Biochemist: The target is the ferric uptake regulation protein.

Target sequence: MTKEDVKLKVRDILTGYLEIYNHRKTSERFAILDAVYDMKGHFSIDELKDKLEGENFHVSRATLYNTMRLFIEMRLVVRHRFIGQTKYEGSYNNDMHVHQICTMCGKVVDIDSPEIAGVINEAKLSKFRKDGFSLYIYGICARCQANLSRQRNKIKQQKQKKANGKRKS

Starting minibinder: QRERQARAALKFFRREFSARDRRELWRQMARESPGARRYADSGGSVDEQLFLAVRSGALPLDLFFRIIRNFRR

A model of the two together, with the target as the first chain:
Amino acid sequence: MTKEDVKLKVRDILTGYLEIYNHRKTSERFAILDAVYDMKGHFSIDELKDKLEGENFHVSRATLYNTMRLFIEMRLVVRHRFIGQTKYEGSYNNDMHVHQICTMCGKVVDIDSPEIAGVINEAKLSKFRKDGFSLYIYGICARCQANLSRQRNKIKQQKQKKANGKRKS
Amino acid sequence: QRERQARAALKFFRREFSARDRRELWRQMARESPGARRYADSGGSVDEQLFLAVRSGALPLDLFFRIIRNFRR
Repeated sequence: MTKEDVKLKVRDILTGYLEIYNHRKTSERFAILDAVYDMKGHFSIDELKDKLEGENFHVSRATLYNTMRLFIEMRLVVRHRFIGQTKYEGSYNNDMHVHQICTMCGKVVDIDSPEIAGVINEAKLSKFRKDGFSLYIYGICARCQANLSRQRNKIKQQKQKKANGKRKS
Repeated sequence: QRERQARAALKFFRREFSARDRRELWRQMARESPGARRYADSGGSVDEQLFLAVRSGALPLDLFFRIIRNFRR
């Protein structure tokens, strides 16, 4: 699906939801939804607010939080609680992302892996209809691995100095 | 309140999907909701079965939207 096709589909879903639950179809809700699906990658509430203000659309943080909660309930937005940061992204037709998270520094790298997505989509689940997925892989990035190697070498050198002094004493 | 929601749900369903897609979607909804499944064999059209299932509460609206959201053409 194209980006424009995705935006039309999510607008249709929002319209249906608001009509079925007899909620007002406010221009704010649709403007926020469009902005969400115009964002690239993960974003914070403040980044979303800045984008909307750059388009001369002024909304309070309270309105943004309430609207995002609605979109999360509808599964049009997913909230990620990364280490030390909360980020959001549009979730419709966007479940191919692998989130690579460093447990030491909190760095997040998104990876598109058709191979992993294929395995998950073909996986036999126990009496379950898959709605979608977000995949989080936790580990240690190259920079933090190098830092650990330096610290391990420093401790090893300190232990060797202590052992050598103990034998000579 | 349920009858209004059932009419709105059916209107949205017919607006957004072909008759073929509505049959497939309804089969999946009936598979995943034991209460709704009883309406799948009741006779009448798929649209009537869906309407009755929503009106009765046998098909929860959150399941309705979950299946629609994941549907691929």

All structures and effects on binding here are computed by a model, not measured in a laboratory.

What happens with binder glutamine 5 to lysine, in helix 1?

Structural biologist: Predicted binding is essentially unchanged, so glutamine stays. It rests against the target's Ile20, while lysine only grazes Ile20 and Tyr21.

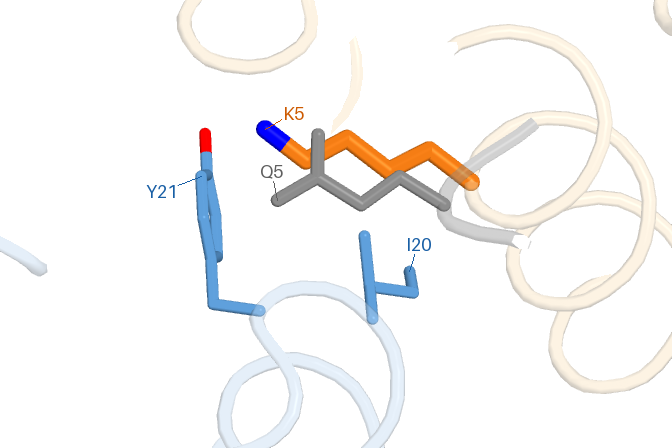
Glutamine 5 to lysine near target Ile20 and Tyr21, with the old side chain gray, the new one orange and target residues blue. Throughout, dashed lines are the polar contacts of just the one model drawn; the discussion ignores those that don't recur across predictions.

Biochemist: And glutamate 32 to methionine, in helix 2?

Structural biologist: Predicted affinity falls. Glutamate lies against the target's Arg129, and with methionine the binder has no reliable placement. A negative charge probably suits that arginine better.

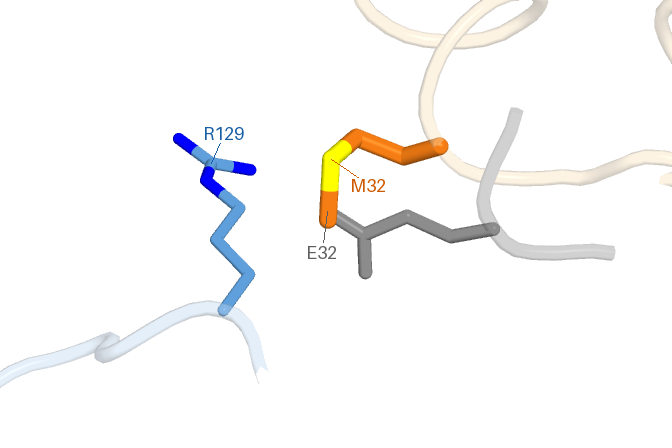
Glutamate 32 to methionine, with target Arg129.

Biochemist: Alanine 9 to proline?

Structural biologist: That is computed to be strongly unfavorable. Alanine sits against the target's Ile20. Proline leaves the pose uncertain, plausibly by distorting helix 1.

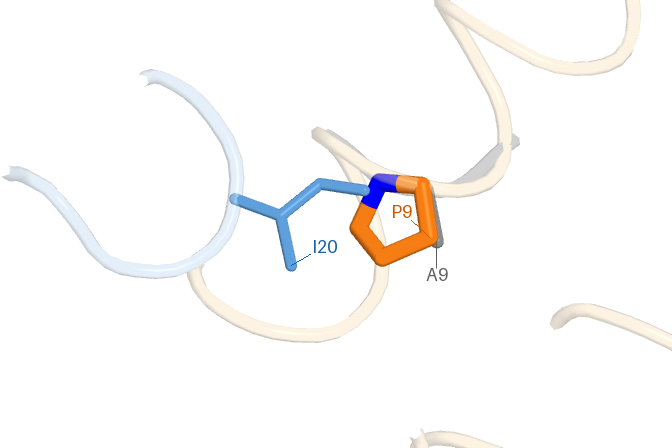
Alanine 9 to proline, overlaid on the earlier pose, with target Ile20.

Biochemist: Next door, alanine 8 to arginine?

Structural biologist: Predicted affinity rises, making this the best design so far. Alanine touches the target's Ile20, and arginine's long chain also reaches Asn22, which may explain the gain.

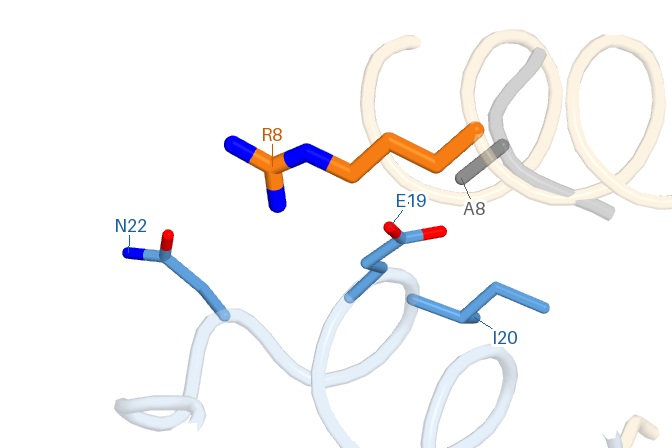
Alanine 8 to arginine, with target Glu19, Ile20 and Asn22.

Biochemist: What about leucine 61 to phenylalanine with arginine 69 to lysine, both in helix 5?

Structural biologist: The variant is far less likely to bind, by the model, and its pose is doubtful. Leu61 nestles against the target's Ile20 and Tyr21, while Arg69 hydrogen-bonds to the backbone of target Met74. A bulkier ring might crowd the first site, and lysine offers fewer hydrogen bonds, but the effects cannot be separated.

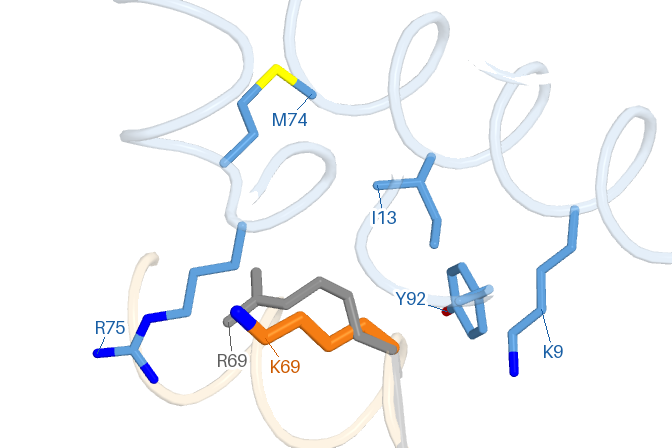
Arginine 69 to lysine, overlaid on the earlier pose, with target Lys9, Ile13, Met74, Arg75 and Tyr92.

Biochemist: Phenylalanine 65 to isoleucine, in the same helix?

Structural biologist: Predicted binding is greatly reduced. The ring covers the target's Gly16, Tyr17 and Ile20, and isoleucine yields no dependable pose. Glycine's lack of a side chain probably leaves room that a flat ring fills better.

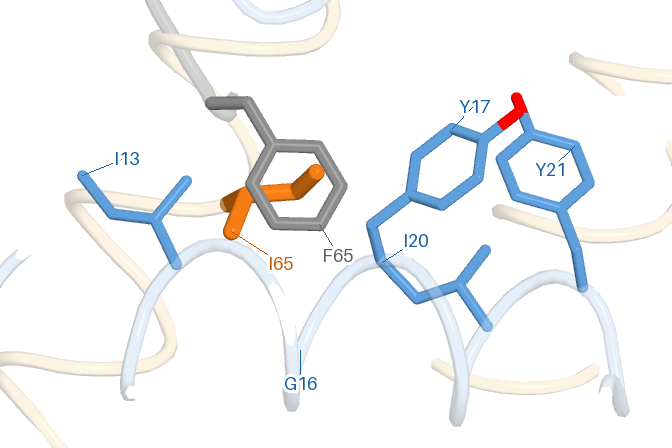
Phenylalanine 65 to isoleucine, with target Ile13, Gly16, Tyr17, Ile20 and Tyr21.

Biochemist: Isoleucine 67 to valine?

Structural biologist: It is predicted to impair binding. Neither residue consistently touches the target. Binder Arg69 loses a hydrogen bond to target Lys9 while binder Arg72 gains one to target Asn93, so the contacts offer no clear explanation.

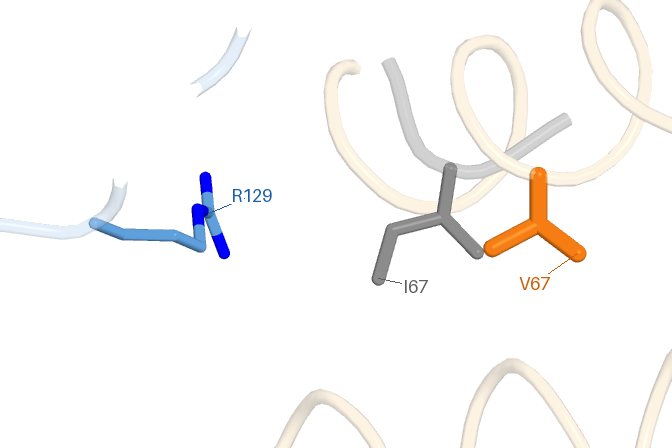
Isoleucine 67 to valine, with target Arg129.

Biochemist: Back in helix 1, phenylalanine 12 to tryptophan?

Structural biologist: Predicted binding is improved, and the edit joins Arg8 in the best design so far. Both rings lie on the target's Gly16, but tryptophan's ring NH can donate a hydrogen bond, and it finds the backbone of target Asp12. Binder Arg8 also gains one to the backbone of target Ile20. Both probably help.

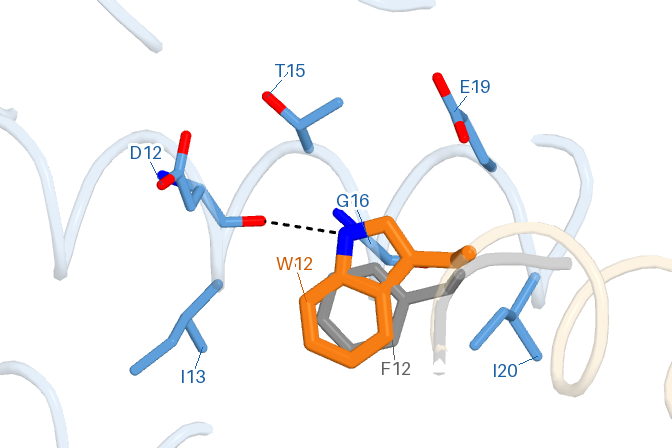
Phenylalanine 12 to tryptophan, with target Asp12, Ile13, Thr15, Gly16, Glu19 and Ile20.

Biochemist: One turn along, arginine 15 to glutamine?

Structural biologist: The model computes this to be unfavorable. Arginine forms a salt bridge with the target's Glu19, whereas the shorter, neutral glutamine holds no lasting contact. Losing the charge pair is the likely cost.

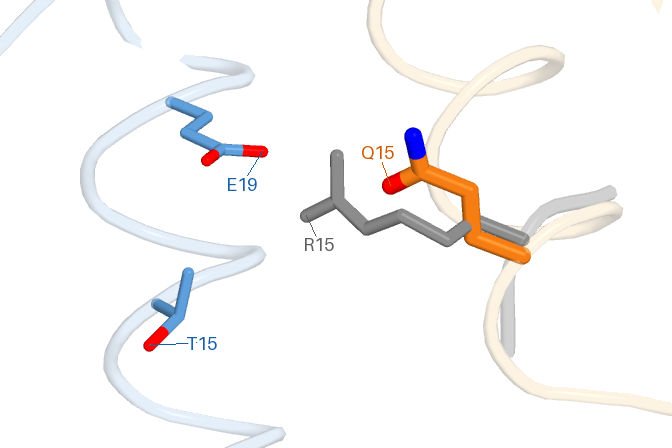
Arginine 15 to glutamine, with target Thr15 and Glu19.

Biochemist: Glutamine 5 to isoleucine together with glutamate 16 to asparagine?

Structural biologist: Predicted affinity falls. Isoleucine, like glutamine by now, only skims the target's Ile20. Asparagine removes a negative charge beside the target's Asp12, but hardly reaches that residue. Relieving the repulsion seems insufficient here, though either edit could be responsible.

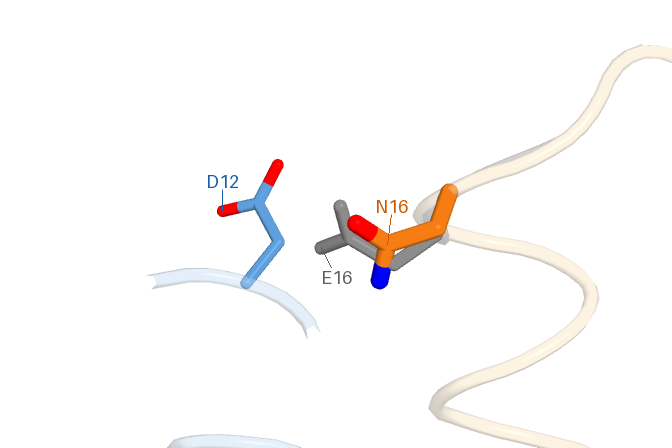
Glutamate 16 to asparagine, with target Asp12.

Biochemist: Phenylalanine 17 to methionine, in a loop, with arginine 66 to isoleucine, in helix 5?

Structural biologist: Together they are predicted to impair binding. Either residue at 17 just brushes the target's Lys9. Isoleucine gives up arginine's salt bridge with target Asp131 and leans on target Arg75, while binder Arg69 changes backbone partners. Losing a polar partner for Asp131 may matter, but neither edit is isolated.

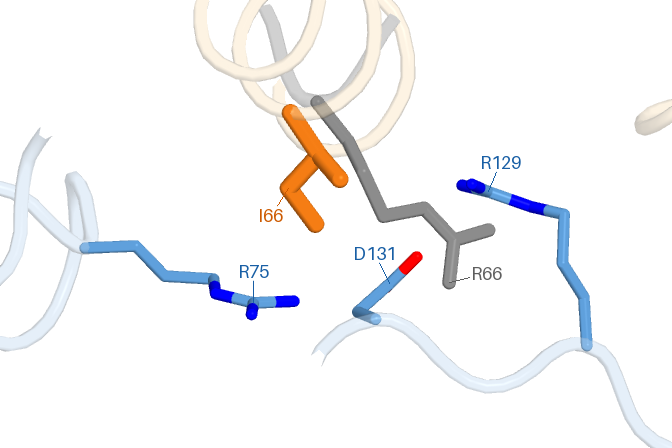
Arginine 66 to isoleucine, with target Arg75, Arg129 and Asp131.

Biochemist: Tryptophan 12 to phenylalanine, plus proline 34 to glycine in helix 3?

Structural biologist: Predicted affinity falls sharply. Phenylalanine still meets the target's Gly16, but the hydrogen bonds from binder positions 12 and 8 to the backbone of target Asp12 and Ile20 vanish. Position 34 has no stable target contact either way, though flexible glycine might add to the loss by loosening the fold.

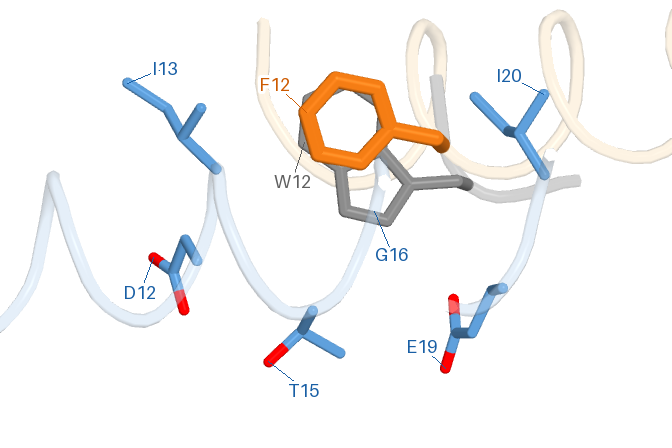
Tryptophan 12 to phenylalanine, with target Asp12, Ile13, Thr15, Gly16, Glu19 and Ile20.

Biochemist: Arginine 66 to asparagine?

Structural biologist: Predicted binding is about the same, and arginine stays. Asparagine replaces the salt bridge to target Asp131 with a hydrogen bond and removes a positive charge near target Arg129. Those changes may cancel.

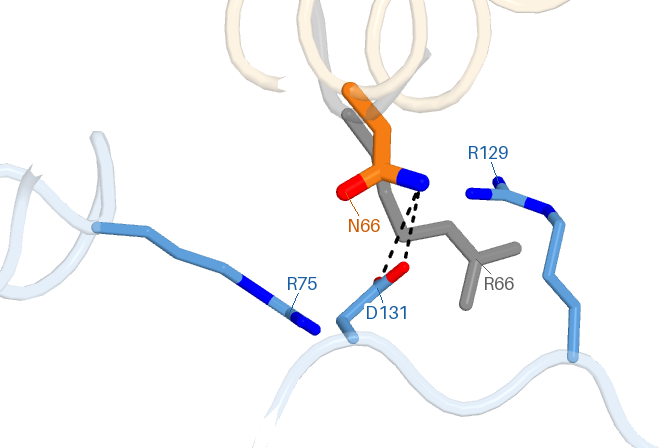
Arginine 66 to asparagine, with target Arg75, Arg129 and Asp131.

Biochemist: Phenylalanine 65 to lysine?

Structural biologist: The design becomes much less likely to bind, by the model, and no convincing pose emerges. Lysine would bring a charge to the target's largely nonpolar Gly16, Tyr17 and Ile20 patch and, like isoleucine, lacks the ring that seems to fit there.

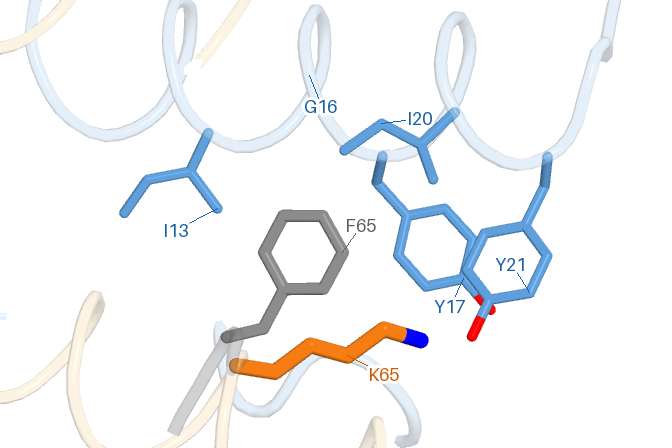
Phenylalanine 65 to lysine, overlaid on the earlier pose, with target Ile13, Gly16, Tyr17, Ile20 and Tyr21.

Biochemist: Arginine 8 to lysine?

Structural biologist: Predicted binding is reduced. Arginine lies across the target's Glu19, Ile20 and Asn22, bonding to the Ile20 backbone. Lysine bonds to Asn22 and the Glu19 backbone instead, but packs only against Ile20. Arginine's broad, flat tip may matter more than charge alone.

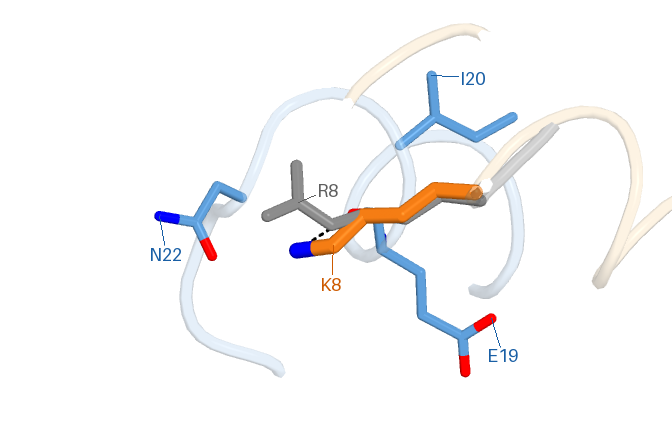
Arginine 8 to lysine, with target Glu19, Ile20 and Asn22.

Biochemist: Glutamate 16 to serine, with glycine 43 to alanine in a loop?

Structural biologist: The pair is computed to be favorable, and both are kept. Serine replaces the repulsion with target Asp12 by a hydrogen bond, which asparagine did not make, and binder Trp12 gains another to that aspartate. Position 43 has no regular target contact, though alanine might stiffen the loop. Neither edit can take sole credit.

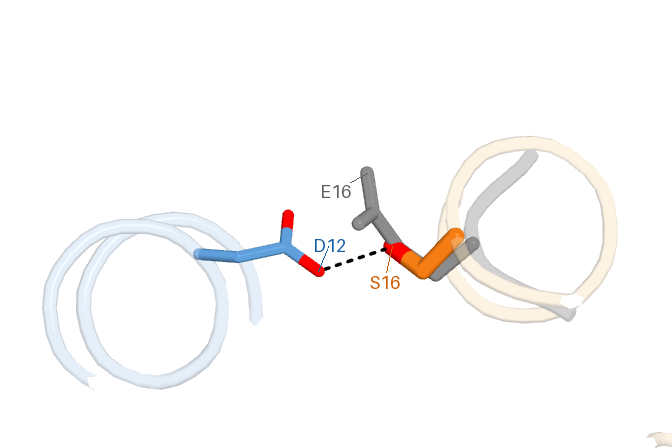
Glutamate 16 to serine, with target Asp12.

Biochemist: Which design is best overall?

Structural biologist: This one, carrying Arg8, Trp12, Ser16 and Ala43. Its predicted binding is greatly improved over the start, and its interface is modelled with confidence.

Final sequence: QRERQARRALKWFRRSFSARDRRELWRQMARESPGARRYADSAGSVDEQLFLAVRSGALPLDLFFRIIRNFRR

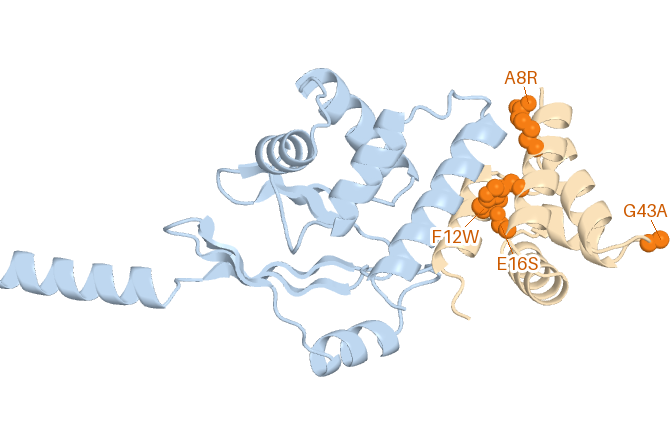
The whole final complex, target pale blue and binder pale orange, with side chains that differ from the start as orange spheres.

Biochemist: So what does this target want from a binder?

Structural biologist: The predictions favor nonpolar cover for the target's helical patch of Gly16, Tyr17, Ile20 and Tyr21, supplied by binder Ala9, Trp12, Leu61 and especially the ring of Phe65. Around it they favor matched polar partners: binder Arg8 along target Glu19 and Ile20, Arg15 for Glu19, Glu32 for Arg129, and arginine or asparagine at 66 for Asp131. Target Asp12 appears to suit hydrogen-bond donors, namely binder Trp12 and possibly Ser16. Binder Arg69, bonded to the backbone of target Met74, also looks worth keeping.

They disfavor proline at binder position 9, losing the ring at 65, and removing the charges at 15 or 32. Even conservative swaps deserve caution, since lysine at 8 and valine at 67 both lower predicted affinity.